Side-chain requirements for an antibody against glycosidase lys177

The site considered here on the bacterial glycosidase lys177 posed a problem of mixed chemistry. Built largely from loops, it presented charged side chains, hydrophobic groups and exposed backbone close together. A binder covering such a surface has to replace the water around the polar groups while fitting closely against the nonpolar ones.

The target sequence was: MSITEQQLQSIMPNARRQAGVFVSALNTAMKHYQIVGPKRAAAFLAQIGHESGQLRYVREIWGPTAVQRGYEGRADLGNTVPGDGRKYCGRGLVQITGRANYAKCGEALGLDLISHPELLELPQHAAMSAAWFWKQKGLNDLADRDEFNTITRRVNGGLNGLADRLALWKKAREVLA

The starting antibody Fv was: VH: QVQLQESGPGLVKPSETLSLTCTVSGFSISERAWHWVRQAPGKGLEWLGVIDNDGYTSFNTPFTSRLTISVDTSKNQFSLKLSSVTAADTAVYYCARQNDNYLDHWGQGTLVTVSS VL: EIVLTQSPDFQSVTPKEKVTITCRASQSVEKYLHWYQQKPDQSPKLLIKHASELLSGIPSRFSGSGSGTDFTLTINSLEAEDAATYYCQQDLSNKWTFGQGTKLEIK

Predicted starting complex, target first:
Amino acid sequence: MSITEQQLQSIMPNARRQAGVFVSALNTAMKHYQIVGPKRAAAFLAQIGHESGQLRYVREIWGPTAVQRGYEGRADLGNTVPGDGRKYCGRGLVQITGRANYAKCGEALGLDLISHPELLELPQHAAMSAAWFWKQKGLNDLADRDEFNTITRRVNGGLNGLADRLALWKKAREVLA
Amino acid sequence: QVQLQESGPGLVKPSETLSLTCTVSGFSISERAWHWVRQAPGKGLEWLGVIDNDGYTSFNTPFTSRLTISVDTSKNQFSLKLSSVTAADTAVYYCARQNDNYLDHWGQGTLVTVSS
Amino acid sequence: EIVLTQSPDFQSVTPKEKVTITCRASQSVEKYLHWYQQKPDQSPKLLIKHASELLSGIPSRFSGSGSGTDFTLTINSLEAEDAATYYCQQDLSNKWTFGQGTKLEIK
Repeated sequence: MSITEQQLQSIMPNARRQAGVFVSALNTAMKHYQIVGPKRAAAFLAQIGHESGQLRYVREIWGPTAVQRGYEGRADLGNTVPGDGRKYCGRGLVQITGRANYAKCGEALGLDLISHPELLELPQHAAMSAAWFWKQKGLNDLADRDEFNTITRRVNGGLNGLADRLALWKKAREVLA
Repeated sequence: QVQLQESGPGLVKPSETLSLTCTVSGFSISERAWHWVRQAPGKGLEWLGVIDNDGYTSFNTPFTSRLTISVDTSKNQFSLKLSSVTAADTAVYYCARQNDNYLDHWGQGTLVTVSS
Repeated sequence: EIVLTQSPDFQSVTPKEKVTITCRASQSVEKYLHWYQQKPDQSPKLLIKHASELLSGIPSRFSGSGSGTDFTLTINSLEAEDAATYYCQQDLSNKWTFGQGTKLEIK
């Protein structure tokens, strides 16, 4: 399904000008990864809206925090080269994090994200990587069944921010009905 | 020893732009993220925003359209600009250094009055 | 947005008493909750990081506890110099917020 900039702004009022920046990229990404129909699109848009501050953030702020310092040397992230923690910090609308995930995402998107991790900050790649992540986690089937809490757990490992995600989801369902 | 010092005009007219600079000594500005926090007279602390060492910013939602934070690594400084000010923007403005997920060093603060 | 609600807003206290200040988060912040002290006409000073870790140089009468949504700052045997406003702070969701503050005054 194709969403309009007006629909996107209605779902994500804090996006402001970013709705115009992202609408084409989101439509392309959703079509590519079969995020079609109002149930899938509403759930997807709710999750990325929460994760990206309604499209305002495409990278984490590097403090570094203790969690961010912990990215360095983390085997489950594939961060085995000195400097990897910072180089492969969270990017895109769903915060792809770690050398291993950048490599997998790059392979799927046809990009060299190991050499050029900053490419995930560009609107087209930020949207495409989010849709790829959605597909990789099997979230279309869950969206078809309205299993939004389960989707939330798969996106962030728990129910953090559930109230905000539910508000976005309610609005997205209303707008896309 | 890390020291932060706010500087800028103490009086700003309504509708104009409030502009402040934080000068950092004893520490390289490129090694951390840096924050602006303000406190209206008799009120609590209000977080305004942060800039990291690559210039990426995040702002408190009410200020997104009016706030700019920038860094000048050659001068070891970072700056705040808040446009279209009103009397509600009268406050003591602090700069602060992020360590981990808390603010471990603060400037002494500078009062900015928006006088109608 | 994560809201931090402190209690009480204000308390008049007697030296040597035990004082307890609470901070409640609108959603879990795990242990990423920090406490600051601001004395009159001074900038804030970090007292406790990560809910319970006391900073070097802070008197041992200060302690913190809690995780998730409910946090407590305790001053065991209050001293006159502890008259100040105390703030909790969190940083989740790319947004830093402070509690509204708790002002302690000495009788």

All structures and outcomes described here were computed predictions, and none was tested experimentally. Antibody residues are labelled heavy or light and numbered sequentially along each chain; unlabelled residues belong to the target. Each trial mutated the best design so far, called the reference.

Trial 1 introduced heavy T57D in CDR-H2, where threonine had grazed Y57 and I61. Judged against the reference, the mutation conferred essentially no change in predicted binding and was set aside. Aspartate only brushed I61, suggesting a peripheral position.

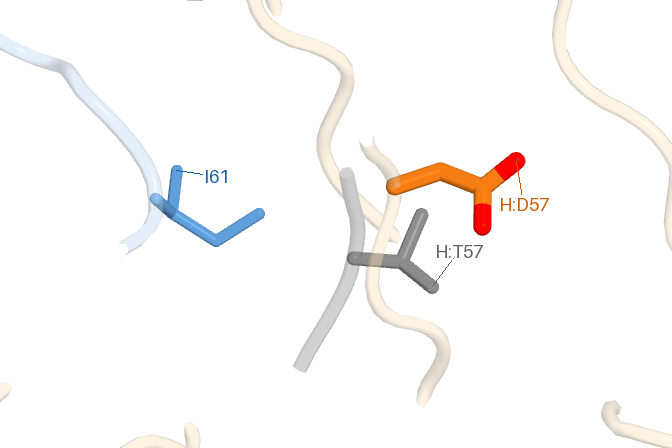
Heavy T57D beside I61, with the old side chain gray, the new one orange and target residues blue. The close-ups each come from a single predicted structure, whose polar contacts are dashed; the text goes by what most predictions agree on, which may be fewer bonds.

Trial 2, heavy D54I, replaced a CDR-H2 aspartate that formed salt bridges with R59 and R86. Once isoleucine was in the sequence, predicted affinity was far lower. The complex could not be placed reliably, probably because a hydrocarbon cannot pair with either arginine.

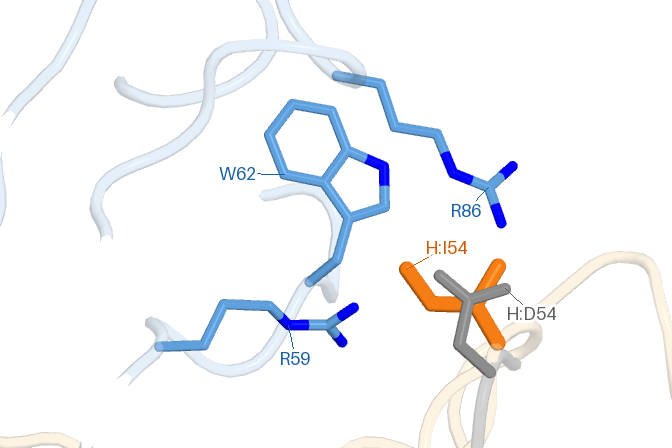
Heavy D54I, superimposed on the reference pose, with R59, W62 and R86.

In trial 3, heavy D52N altered a CDR-H2 residue that formed a salt bridge with R59, lay against W62 and hydrogen-bonded to its backbone. As a result, modelled affinity decreased sharply. No dependable binding geometry emerged. Since asparagine has nearly the shape of aspartate, the charge appeared to be what mattered.

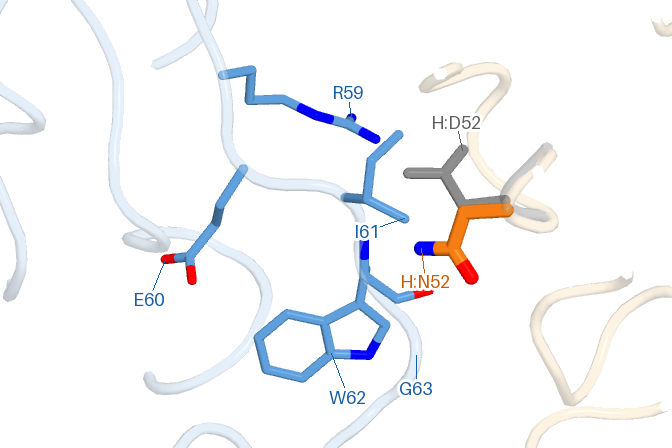
Heavy D52N, superimposed on the reference pose, with R59 through G63.

Trial 4 tested heavy T57N, again replacing the threonine at the edge of Y57 and I61. Given this mutation, binding was expected to be about the same, and threonine stayed. Asparagine made only marginal contact with I61, as aspartate had, so charge seemed unimportant here.

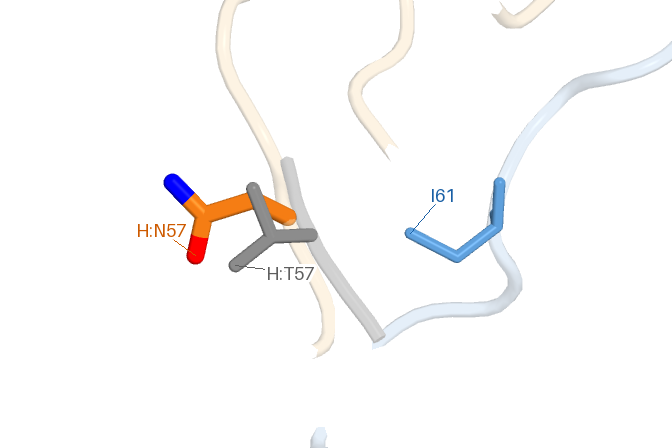
Heavy T57N beside I61.

Trial 5 made heavy N53D in CDR-H2, where asparagine had hydrogen-bonded to R86. Compared with the reference, the mutation conferred improved predicted binding and was carried forward. The hydrogen bond became a salt bridge, probably adding electrostatic attraction without demanding more room.

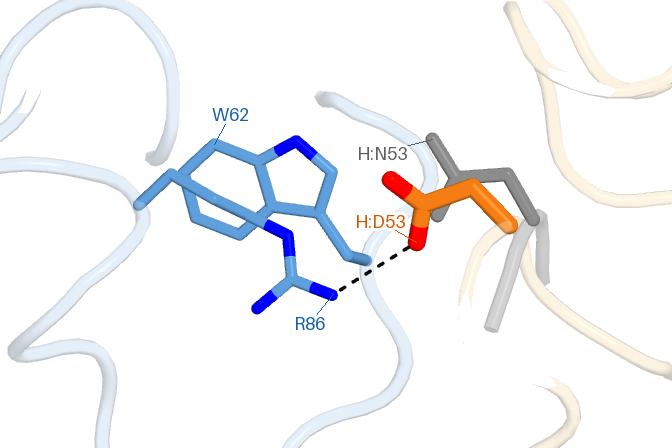
Heavy N53D with W62 and R86.

Trial 6, heavy Y56F, changed a CDR-H2 tyrosine that rested against R59 and I61 and hydrogen-bonded to the backbone of V58 and R59. With phenylalanine in place, computed affinity was much lower. Of these contacts, only the packing against R59 survived, although heavy N101 gained contact with T65. The hydroxyl may have both bound the backbone and positioned the ring.

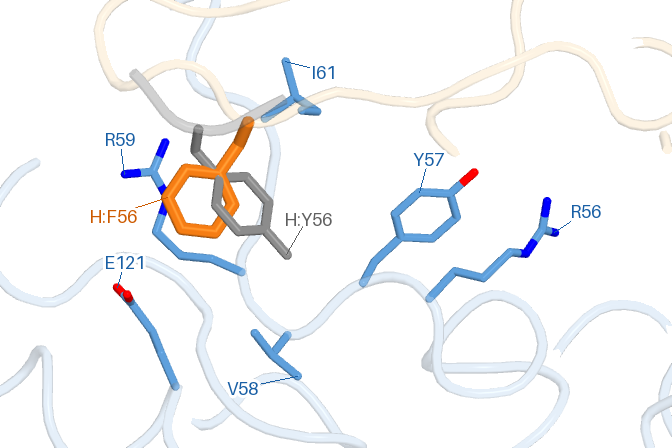
Heavy Y56F with V58, R59 and I61.

Trial 7 introduced heavy E31N in CDR-H1, where glutamate had scarcely reached G63 and P64. Predicted affinity increased as a result, and this variant became the reference. Asparagine hydrogen-bonded to R86, suggesting that a short, well-placed amide was worth more than a charge without a direct partner.

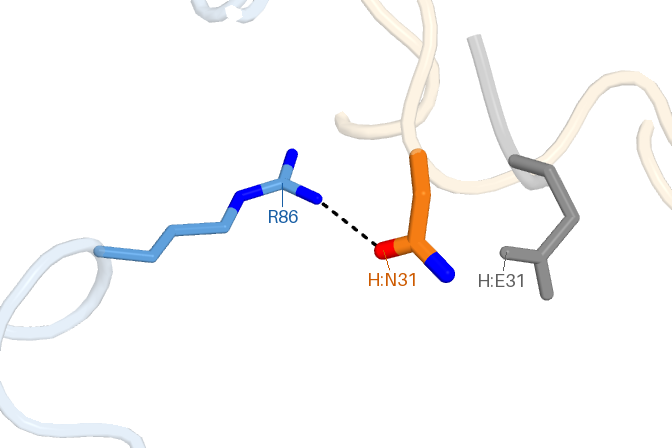
Heavy E31N beside R86.

In trial 8, heavy S58K replaced a CDR-H2 serine that, in the current reference, hydrogen-bonded to Y57 and sat against Y57 and I61. Given lysine, binding was expected to improve, and the mutation was kept. Lysine lost the hydrogen bond but contacted the same two residues. Its longer aliphatic chain may have covered them better, though the contacts alone did not explain the gain.

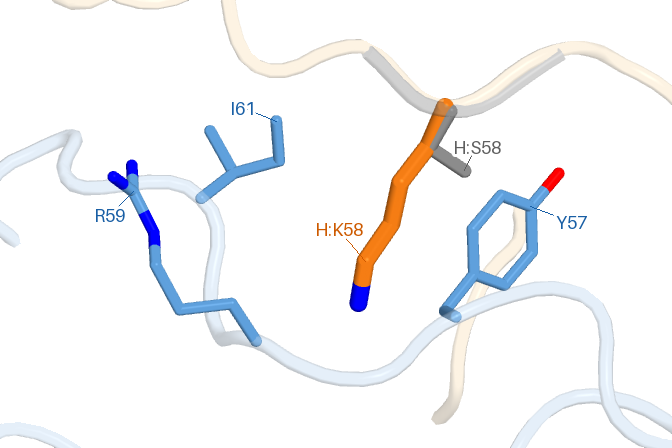
Heavy S58K with Y57, R59 and I61.

Trial 9 applied heavy D54I to the updated reference, in which the aspartate still bridged R59 and R86. Against that design, the mutation conferred greatly diminished predicted binding. Again no reliable complex was obtained, implying that the new partners of R86 could not substitute for this carboxylate.

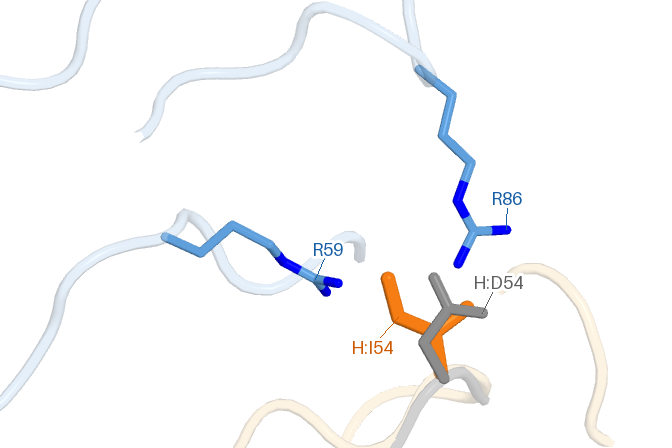
Heavy D54I, superimposed on the reference pose, with R59 and R86.

Trial 10, heavy Y56L, exchanged the tyrosine that bound the V58 and R59 backbone and covered R59 and I61. Once leucine was present, modelled affinity was lower. Leucine preserved the packing but not the hydrogen bonds, the likely cause of the decline. Heavy F59 also lost its backbone hydrogen bond to Y57, and heavy T61 its contact with N14.

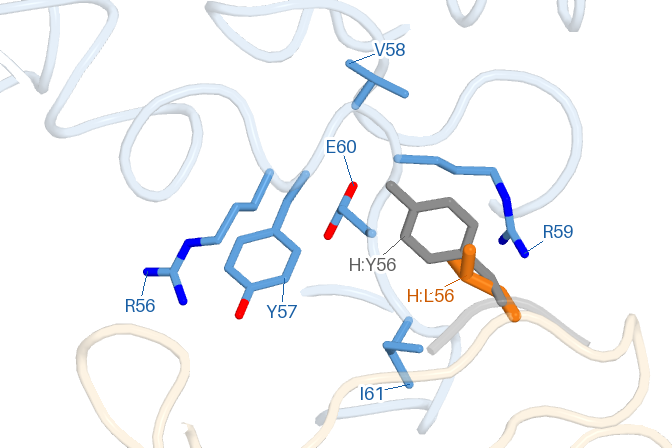
Heavy Y56L with R56 through I61.

Trial 11 made heavy V50L, enlarging a CDR-H2 side chain that lay against I61. In consequence, predicted affinity fell steeply. Leucine still met I61, but heavy T61 in the framework lost contact with N14. The extra bulk may have shifted the fit, although these changes hardly explained so large a loss.

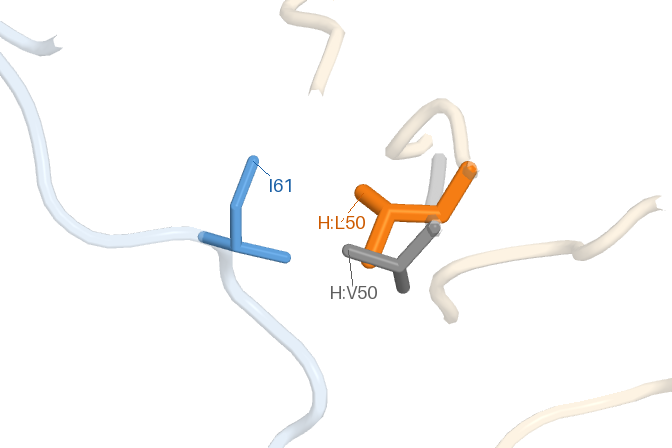
Heavy V50L beside I61.

Trial 12 tested heavy Q98T in CDR-H3, where glutamine had lightly touched G63 and T65. Given this mutation, much weaker binding was expected. Threonine made no consistent contact with the target, and light K95 came near the similarly charged R56. Glutamine may have supported the loop or the binding orientation, since its sparse contacts did not account for the effect.

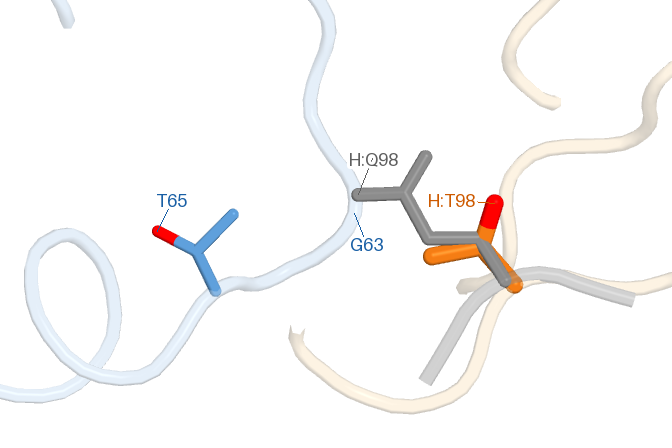
Heavy Q98T with G63 and T65.

In trial 13, heavy A33E replaced a CDR-H1 alanine whose backbone hydrogen-bonded to that of G63. Relative to the reference, the mutation conferred far poorer predicted binding. The antibody had no well-defined placement, plausibly because the closely apposed backbones left no room for a long, charged side chain.

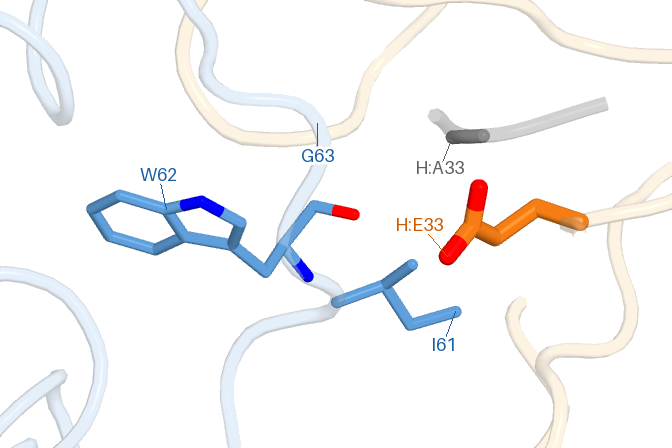
Heavy A33E, superimposed on the reference pose, with I61, W62 and G63.

Trial 14, heavy Y56E, put an acid in place of the tyrosine that engaged V58, R59 and I61. With glutamate in the sequence, computed affinity was lower. It lay against R59 and I61 and formed a salt bridge with R59, but heavy D54 lost its own bridge to that arginine. This exchange apparently could not offset the missing backbone hydrogen bonds and the nearby negative charge of E121.

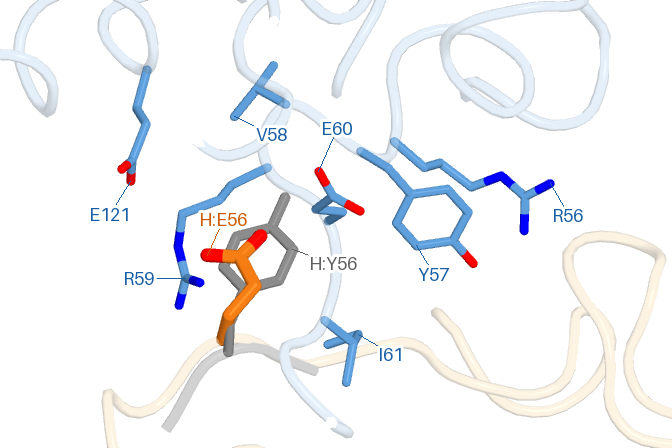
Heavy Y56E with R59, I61 and E121.

Trial 15 introduced heavy D53E, lengthening the acid paired with R86. As a result, predicted affinity decreased. Glutamate kept the salt bridge and added packing against R86, so the contacts offered no clear explanation. A more flexible side chain may have been costlier to hold in place.

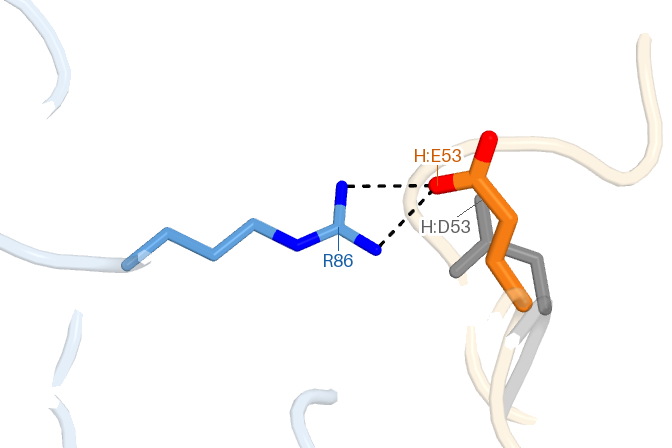
Heavy D53E beside R86.

Trial 16 made heavy Y56S at the tyrosine that spanned R59 and I61 and reached the V58 and R59 backbone. Given serine, binding was expected to be greatly diminished. Serine only skimmed R59 and I61, while heavy T64 gained contact with R56. Its hydroxyl was presumably on too short a side chain to reproduce tyrosine's hydrogen bonds.

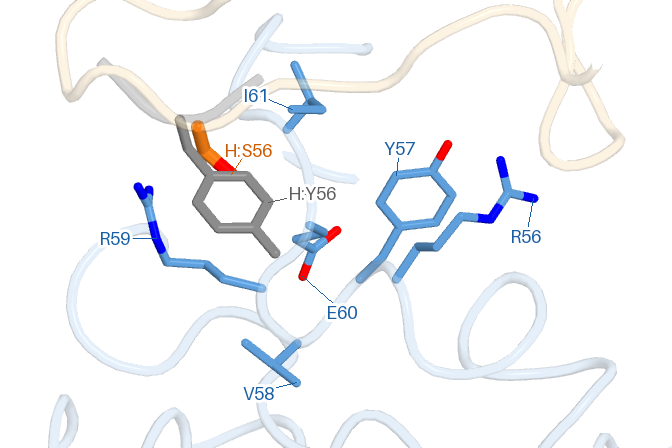
Heavy Y56S with R56 through I61.

Trial 17 tested light S93N in CDR-L3, where serine had no persistent contact with the target. Judged against the reference, the mutation conferred no appreciable change in predicted binding and was not retained. Asparagine brushed H50, N160 and G161, and heavy T61 gained a hydrogen bond to R56, but these additions seemed to contribute little.

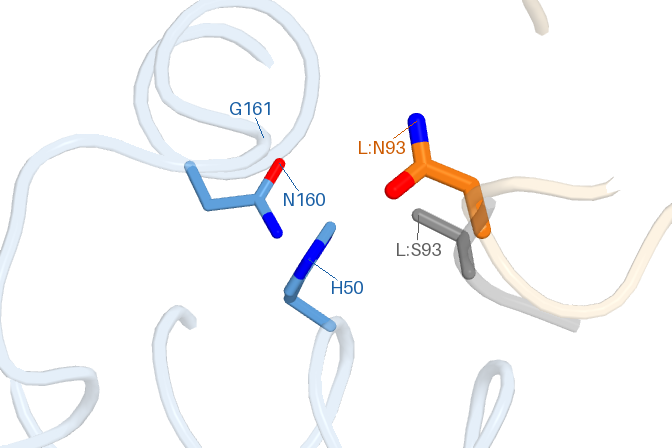
Light S93N with H50, N160 and G161.

The best design overall combined heavy E31N, N53D and S58K. It was predicted to bind far better than the starting antibody, and its interface was modelled with confidence.

Its sequence was: VH: QVQLQESGPGLVKPSETLSLTCTVSGFSISNRAWHWVRQAPGKGLEWLGVIDDDGYTKFNTPFTSRLTISVDTSKNQFSLKLSSVTAADTAVYYCARQNDNYLDHWGQGTLVTVSS VL: EIVLTQSPDFQSVTPKEKVTITCRASQSVEKYLHWYQQKPDQSPKLLIKHASELLSGIPSRFSGSGSGTDFTLTINSLEAEDAATYYCQQDLSNKWTFGQGTKLEIK

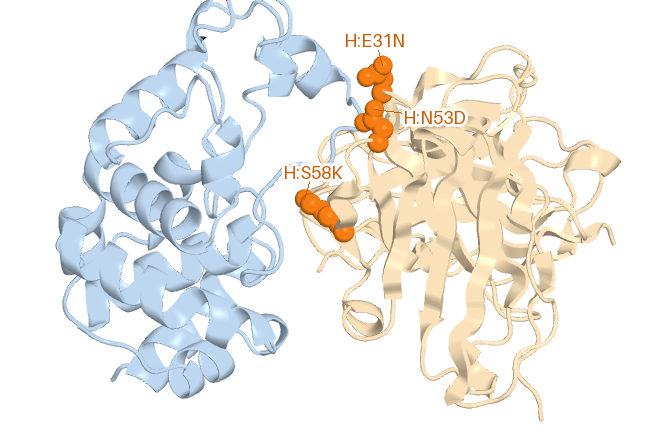
The whole final complex, with the target pale blue, the antibody pale orange and side chains differing from the start as orange spheres.

Taken together, the predictions favored an interface centered on CDR-H2, with short acidic side chains facing the target's arginines: heavy D52 paired with R59, heavy D53 with R86, and heavy D54 with both. A neutral amide at heavy 31 gave R86 another partner. At heavy 56 they favored tyrosine, the only residue tried that hydrogen-bonded to the target backbone, and replacements that still lay against both R59 and I61 suffered less than those that did not. Valine at heavy 50 suited I61, and lysine at heavy 58 suited Y57 and I61. Further along the target, they favored a small alanine at heavy 33 beside G63 and glutamine at heavy 98, while heavy D100, never varied, contacted T65 and A66.

The predictions argued against removing the charge at heavy 52 or 54, lengthening the side chains at heavy 33, 50 or 53, and replacing heavy Y56 or shortening heavy Q98. Added negative charge helped only where it fitted, and the modest polar substitutions at heavy 57 and light 93 made little difference to expected binding.